Design review: a minibinder against a RelE/StbE family toxin

This site asks a binder to satisfy the backbone hydrogen bonds of an exposed strand while covering the nonpolar side of a neighbouring helix, with charged side chains bordering both. The target is a type II toxin-antitoxin system mRNA interferase toxin of the RelE/StbE family, from the Parcubacteria group. All structures and binding outcomes here are computed predictions, not measurements.

Target sequence, possibly one domain of the protein: MFQKLPLAIQEKFSERMVIFIKIPYHGTLENHALSGEWKMCRSINITGDIRAVYKERDRRVVQFIAIGSHSELYS

Starting binder, 81 residues: QTFDPKMIVRDENGNEYAFRQSDDGEAEVEERPFRPSDDDDGLFFFFLDLGDVDPDDISDDKLERFFRAFLRFLAELERLR

Predicted complex (target, then binder):
Amino acid sequence: MFQKLPLAIQEKFSERMVIFIKIPYHGTLENHALSGEWKMCRSINITGDIRAVYKERDRRVVQFIAIGSHSELYS
Amino acid sequence: QTFDPKMIVRDENGNEYAFRQSDDGEAEVEERPFRPSDDDDGLFFFFLDLGDVDPDDISDDKLERFFRAFLRFLAELERLR
Repeated sequence: MFQKLPLAIQEKFSERMVIFIKIPYHGTLENHALSGEWKMCRSINITGDIRAVYKERDRRVVQFIAIGSHSELYS
Repeated sequence: QTFDPKMIVRDENGNEYAFRQSDDGEAEVEERPFRPSDDDDGLFFFFLDLGDVDPDDISDDKLERFFRAFLRFLAELERLR
């Protein structure tokens, strides 16, 4: 999944991770709680329409469940 | 207080790959199945454990270098598959 993303998207994800690790709710991440199928998960913006979905975990532990466009994640 | 993070990436076939890199630039790579428990919350594509280091104590430059090395590891892994 992640390795199949374009390199530019992988690079943007890495940039977001530096921010997320330090300040998980930084405004640029647009961090939002999810519901329904993604109950107990949150999403952050990576670039453009691409978001990453993660479970709330420890500040030192990051576990991401899915990454993709809005339609890919919520359709 | 050693920065010794561990990353696990899961591919589309369910194979898991662990990446680690110490501050002196050595990278350790292994392929292993990972089953943390009988709980089936193994849904993930990316797992990062920073160990005992407080994220606020890690410089942005160190994190950027770590992720840049990680991206190189992923590119090499795809080439060899």

At the start, binder residues F45 to L50 run alongside target R60 to F64, pairing backbone to backbone. A binder helix sets L63, F67 and L71 against the target helix spanning Q10 to K22. Each round is compared with the baseline, the best design up to that point, and substitutions always refer to the binder.

Round 1. V53S and E64L together are predicted to strengthen binding. On the binder helix, E64 only grazes target V18, whereas L64 rests against target S14, E15 and V18. In the loop, S53 gains a backbone hydrogen bond to target R60, as does binder G51. Leucine plausibly suits a spot between valine and glutamate better than an acid does, though the loop may contribute too. Both substitutions enter the baseline.

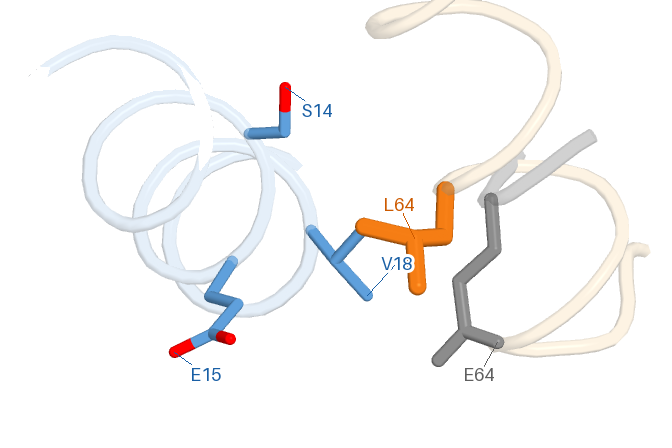
E64L beside target S14, E15 and V18, with the old side chain gray, the new one orange and target residues blue. Dashes in these pictures mark polar contacts in a single prediction; the text goes by what most predictions agree on, which may be fewer bonds.

Round 2. F46H and L48Y, both in the pairing strand, are predicted to weaken binding greatly. F46 lies against target F13 and F64, and L48 against target I21. Their replacements lose these contacts and the backbone bonds to target F64 and V62. The binder shifts, leaving H46 on target V61 and Y48 skimming target R60. More polar rings probably suit this hydrophobic surface poorly. Neither is kept.

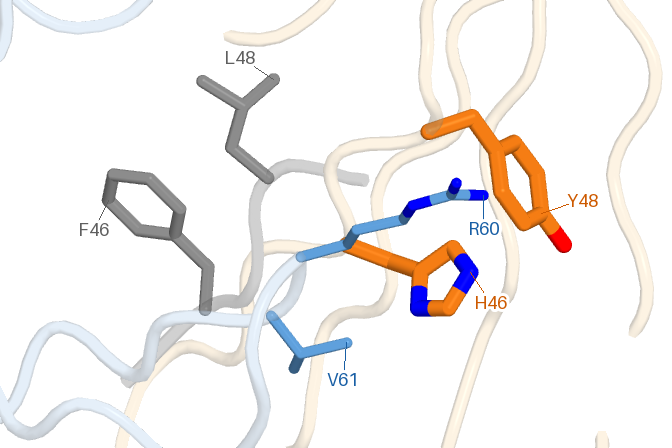
F46H and L48Y near target R60 and V61, with the old binder overlaid on the new pose.

Round 3. With R10V and F67W, predicted binding weakens sharply. Position 10, on another strand, has no lasting target contact either way. Helix residue F67 covers target S14, M17 and V18; tryptophan gives up V18 and reaches target F13 and I21, while binder L64 and L71 lose target E15 and F13, respectively. The larger ring may disturb how the helices meet. The baseline stands.

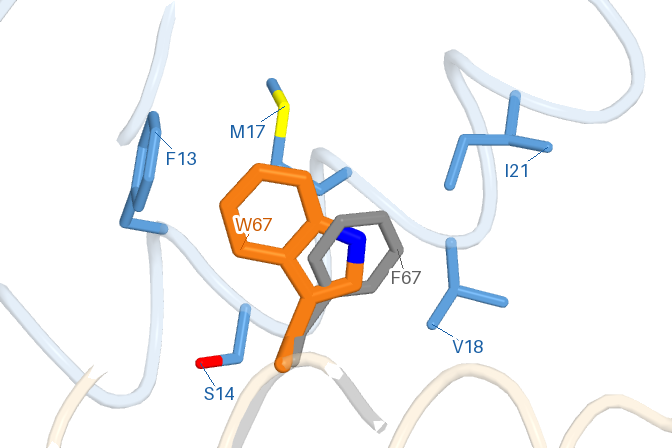
F67W among target F13, S14, M17, V18 and I21.

Round 4. The helix substitutions L63M and E78M leave predicted binding essentially unchanged. M63 covers target V18, I21 and K22 just as leucine does, suggesting that either aliphatic chain serves. M78 reaches target F2, where glutamate has no stable partner, but the added contact brings no evident net benefit. Neither is carried forward.

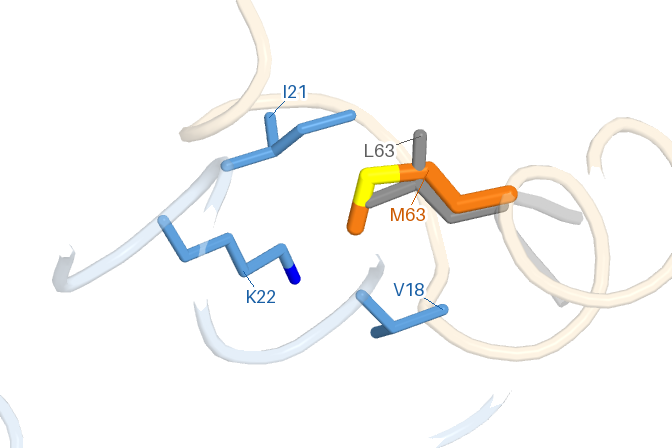
L63M against target V18, I21 and K22.

Round 5. F47K and L77F make little difference to predicted binding. Strand residue F47 leans on target R57 and Q63; lysine retains Q63 but puts its positive charge near the arginine. Helix position 77 stays off the target. Despite the like charges, position 47 appears to manage without a ring. The baseline is retained.

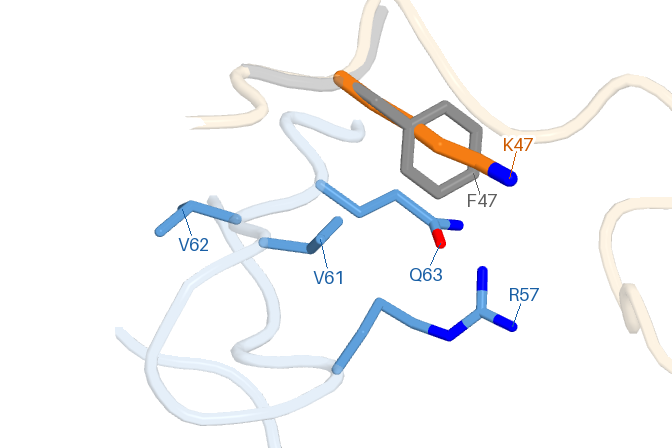
F47K beside target R57, V61, V62 and Q63.

Round 6. Two loop substitutions, E12L and F44L, are predicted to weaken binding. E12 brushes target M1, and leucine loses that touch. F44 grazes target F64, I65 and A66, while L44 is similarly loose against target M1 and I65. Such marginal contacts do not explain the decline, and both substitutions are dropped.

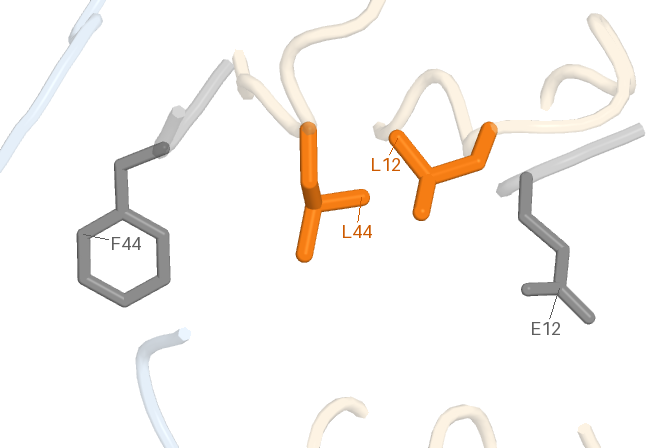
F44L and E12L, with the old binder overlaid on the new pose and no target residue near enough to draw.

Round 7. Introducing D11W and G51W weakens predicted binding. Strand position 11, previously uninvolved, now meets target Q3. W51 trades glycine's backbone hydrogen bond to target R60 for packing against target R60 and V62. Nearby, binder S53 loses its own bond to target R60, and binder P55 leaves target I21. The bulk may cost this loop more than it adds. Neither is adopted.

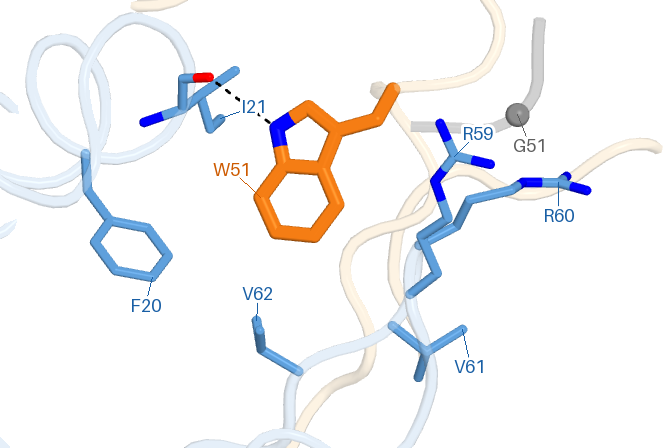
G51W near target F20, I21 and R59 to V62, with the old binder overlaid on the new pose.

Round 8. Predicted binding holds about level with P55V and D60E. In the loop, valine keeps proline's contact with target I21 and adds a backbone hydrogen bond to target K22. On the helix, E60 still touches target V18 but lacks aspartate's salt bridge to that lysine. The gain and loss may offset each other, and the baseline stays.

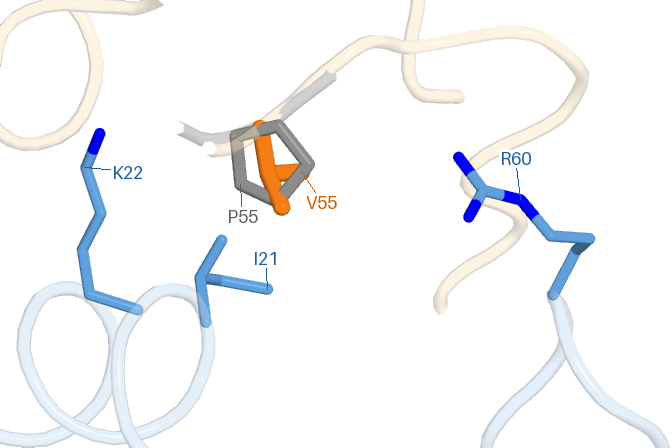
P55V beside target I21, K22 and R60.

Round 9. I58L, F67D and A75Q are predicted to weaken binding severely. D67 keeps target V18 but loses target S14 and M17, and loop position 58 exchanges its backbone bond to target K22 for packing. Position 75 remains uninvolved. The binder shifts, and its D60 salt bridge breaks. Putting a short, charged group on a largely nonpolar helix face is the likeliest cause, although it is not tested alone. All three are discarded.

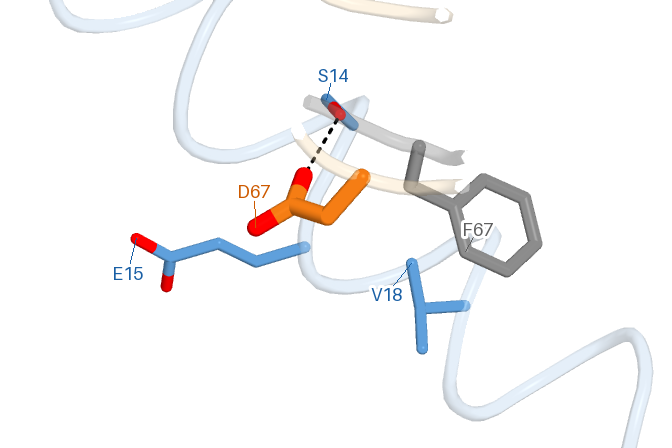
F67D near target S14, E15 and V18, with the old binder overlaid on the new pose.

Round 10. Q21M, F47I and A75L are predicted to strengthen binding. I47 keeps target Q63 and lets go of target R57, L75 comes just within reach of target Q10, and strand position 21 stays away from the interface. Binder F45 gains contact with target L5 and a backbone bond to target I65. Isoleucine's preference for strands may help the pairing, but the credit cannot be divided. All three join the baseline.

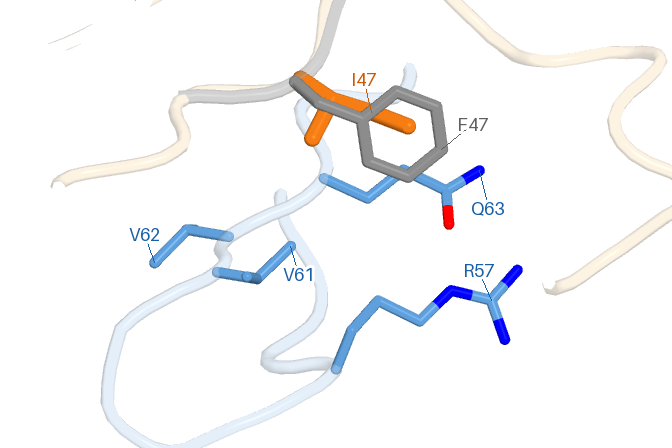
F47I beside target R57, V61, V62 and Q63.

Round 11. With G25D in a strand and R81Q at the chain's end, predicted binding strengthens. Neither position has a persistent target contact before or after, and binder F45 loses target L5. The contacts offer no explanation for the gain. Both are carried forward.

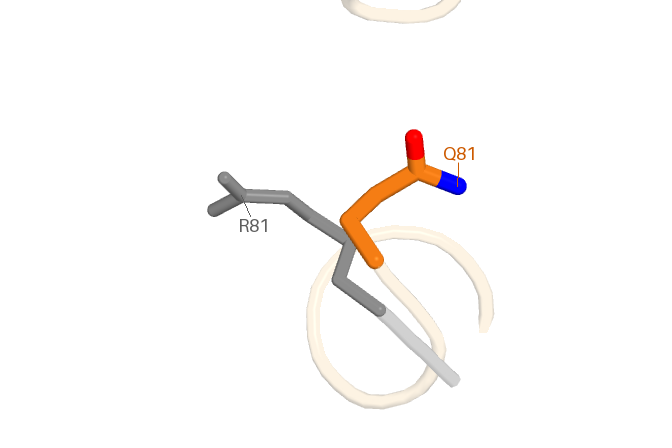
R81Q, with no target residue near enough to draw.

Round 12. F45Y and L75E are predicted to weaken binding. F45 touches target F2 and pairs with the backbone of target F64; tyrosine does neither, lying against target Q63 and I65 instead. Binder F44 loses target Q63, and binder F46 loses target M17. E75 turns a glancing contact with target Q10 into a hydrogen bond and forms a salt bridge with target K4, apparently without compensating. Neither is kept.

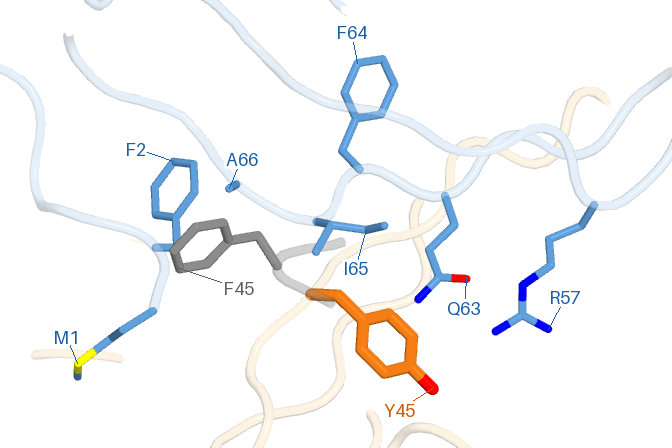
F45Y among target M1, F2, R57 and Q63 to A66.

Round 13. Combining S22N, F45Y and P55V weakens predicted binding. Strand position 22 stays clear of the target, and V55 adds target K22 to proline's contact with target I21. Y45 again trades target F2 and F64 for Q63 and I65, with the same losses at binder F44 and F46. Since P55V is part of a neutral pair in round 8, tyrosine is the stronger suspect. The baseline stands.

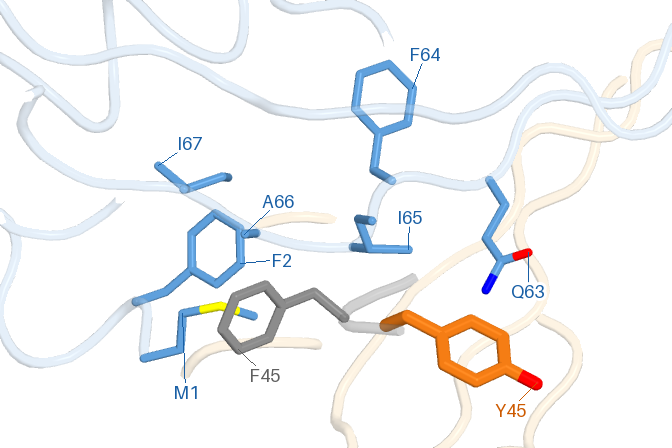
F45Y with target M1, F2 and Q63 to I67.

Round 14. F44N, F45L and L74M are predicted to weaken binding. N44 stays against target Q63 and adds a hydrogen bond to it. L45 preserves the backbone pairing and spreads beyond target F2 to target M1 and F64 through I67, while M74 retains target F2. Binder L71 does lose target F13, but the mostly richer contacts leave the decline unexplained. None is adopted.

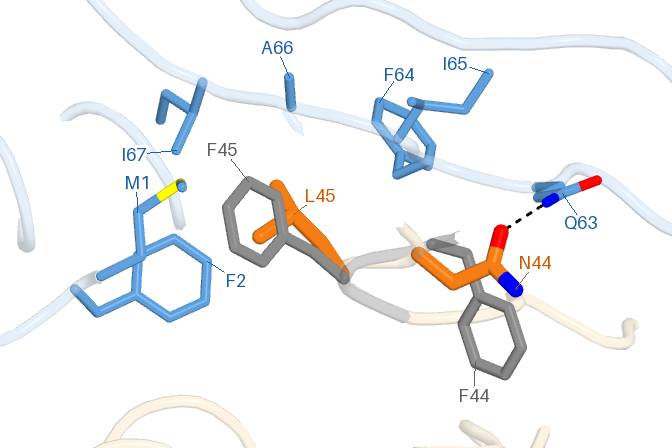
F45L and F44N near target M1, F2 and Q63 to I67.

Round 15. With F45I and F46V, predicted binding weakens. I45 touches target Q63, losing target F2 and the backbone bond to target F64. V46 keeps its backbone bond but no longer covers target F13, M17 and F64. Both new residues favor strands, which suggests that strand preference cannot replace the reach of these rings. The baseline is retained.

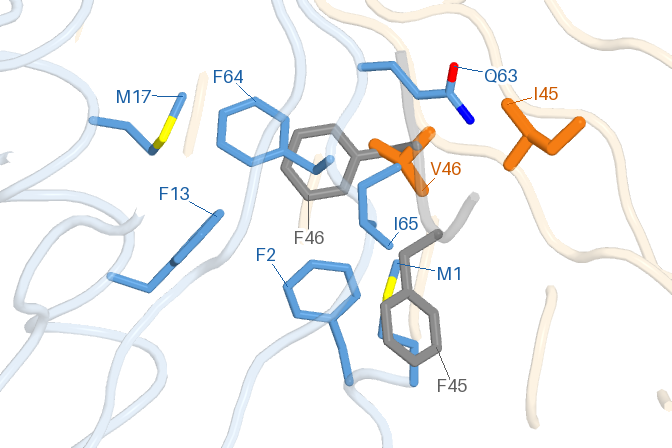
F46V and F45I near target F2, F13, M17 and Q63 to I65.

Round 16. N13S and F45Y are predicted to weaken binding. Loop position 13 has no stable target partner in either form. Y45 once more leaves target F2 and F64 for Q63 and I65, with the same losses at binder F44 and F46. This recurrence with different companions implicates tyrosine, whose hydroxyl may not fit where phenylalanine sits. Both are dropped.

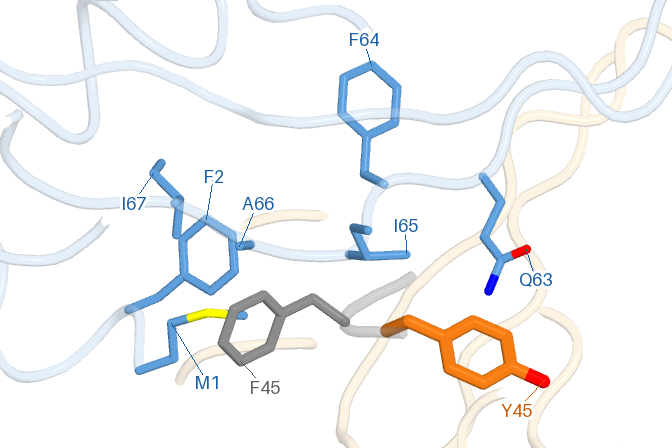
F45Y alongside target M1, F2 and Q63 to I67.

The best design is the baseline from round 11, carrying Q21M, G25D, F47I, V53S, E64L, A75L and R81Q. Together these are predicted to strengthen binding greatly over the start, and the interface is modelled with confidence.

Final binder: QTFDPKMIVRDENGNEYAFRMSDDDEAEVEERPFRPSDDDDGLFFFILDLGDSDPDDISDDKLLRFFRAFLRFLLELERLQ

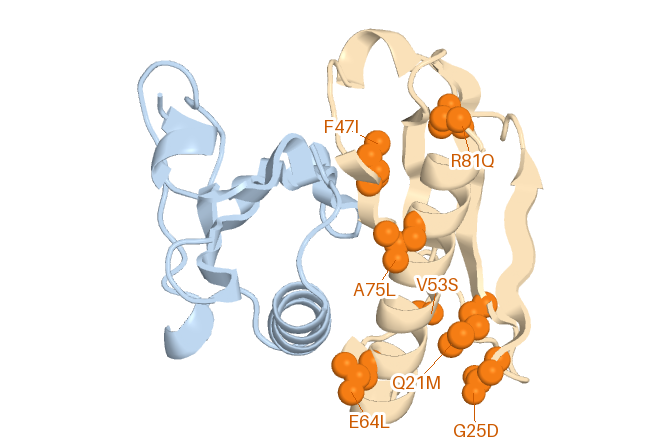
The final complex, with the target pale blue, the binder pale orange and side chains that differ from the start as orange spheres.

The predictions favor a binder strand paired with the backbone of target R60, V62 and F64. It presents F45 to target F2, F46 to target F13, M17 and F64, and L48 to target I21. Every round that replaces either phenylalanine weakens predicted binding. Binder position 47 is more permissive, with isoleucine in the best design. In the following loop, small G51 and S53 make backbone hydrogen bonds to target R60.

On the binder helix, the favored pattern is aliphatic side chains at 63 and 64 around target V18, phenylalanine at 67 over target M17, and leucines at 71 and 74 toward target F13 and F2. Binder D60 supplies a salt bridge to target K22, though it may be replaceable.

Because the substitutions come in groups, these preferences remain inferences. The predictions argue against tyrosine at binder position 45, smaller or more polar residues at 46, a polar ring at 48, bulk at 51, and either an acid or a larger ring at 67. They favor preserving the strand pairing and the fitted hydrophobic surface over adding contacts at the rim.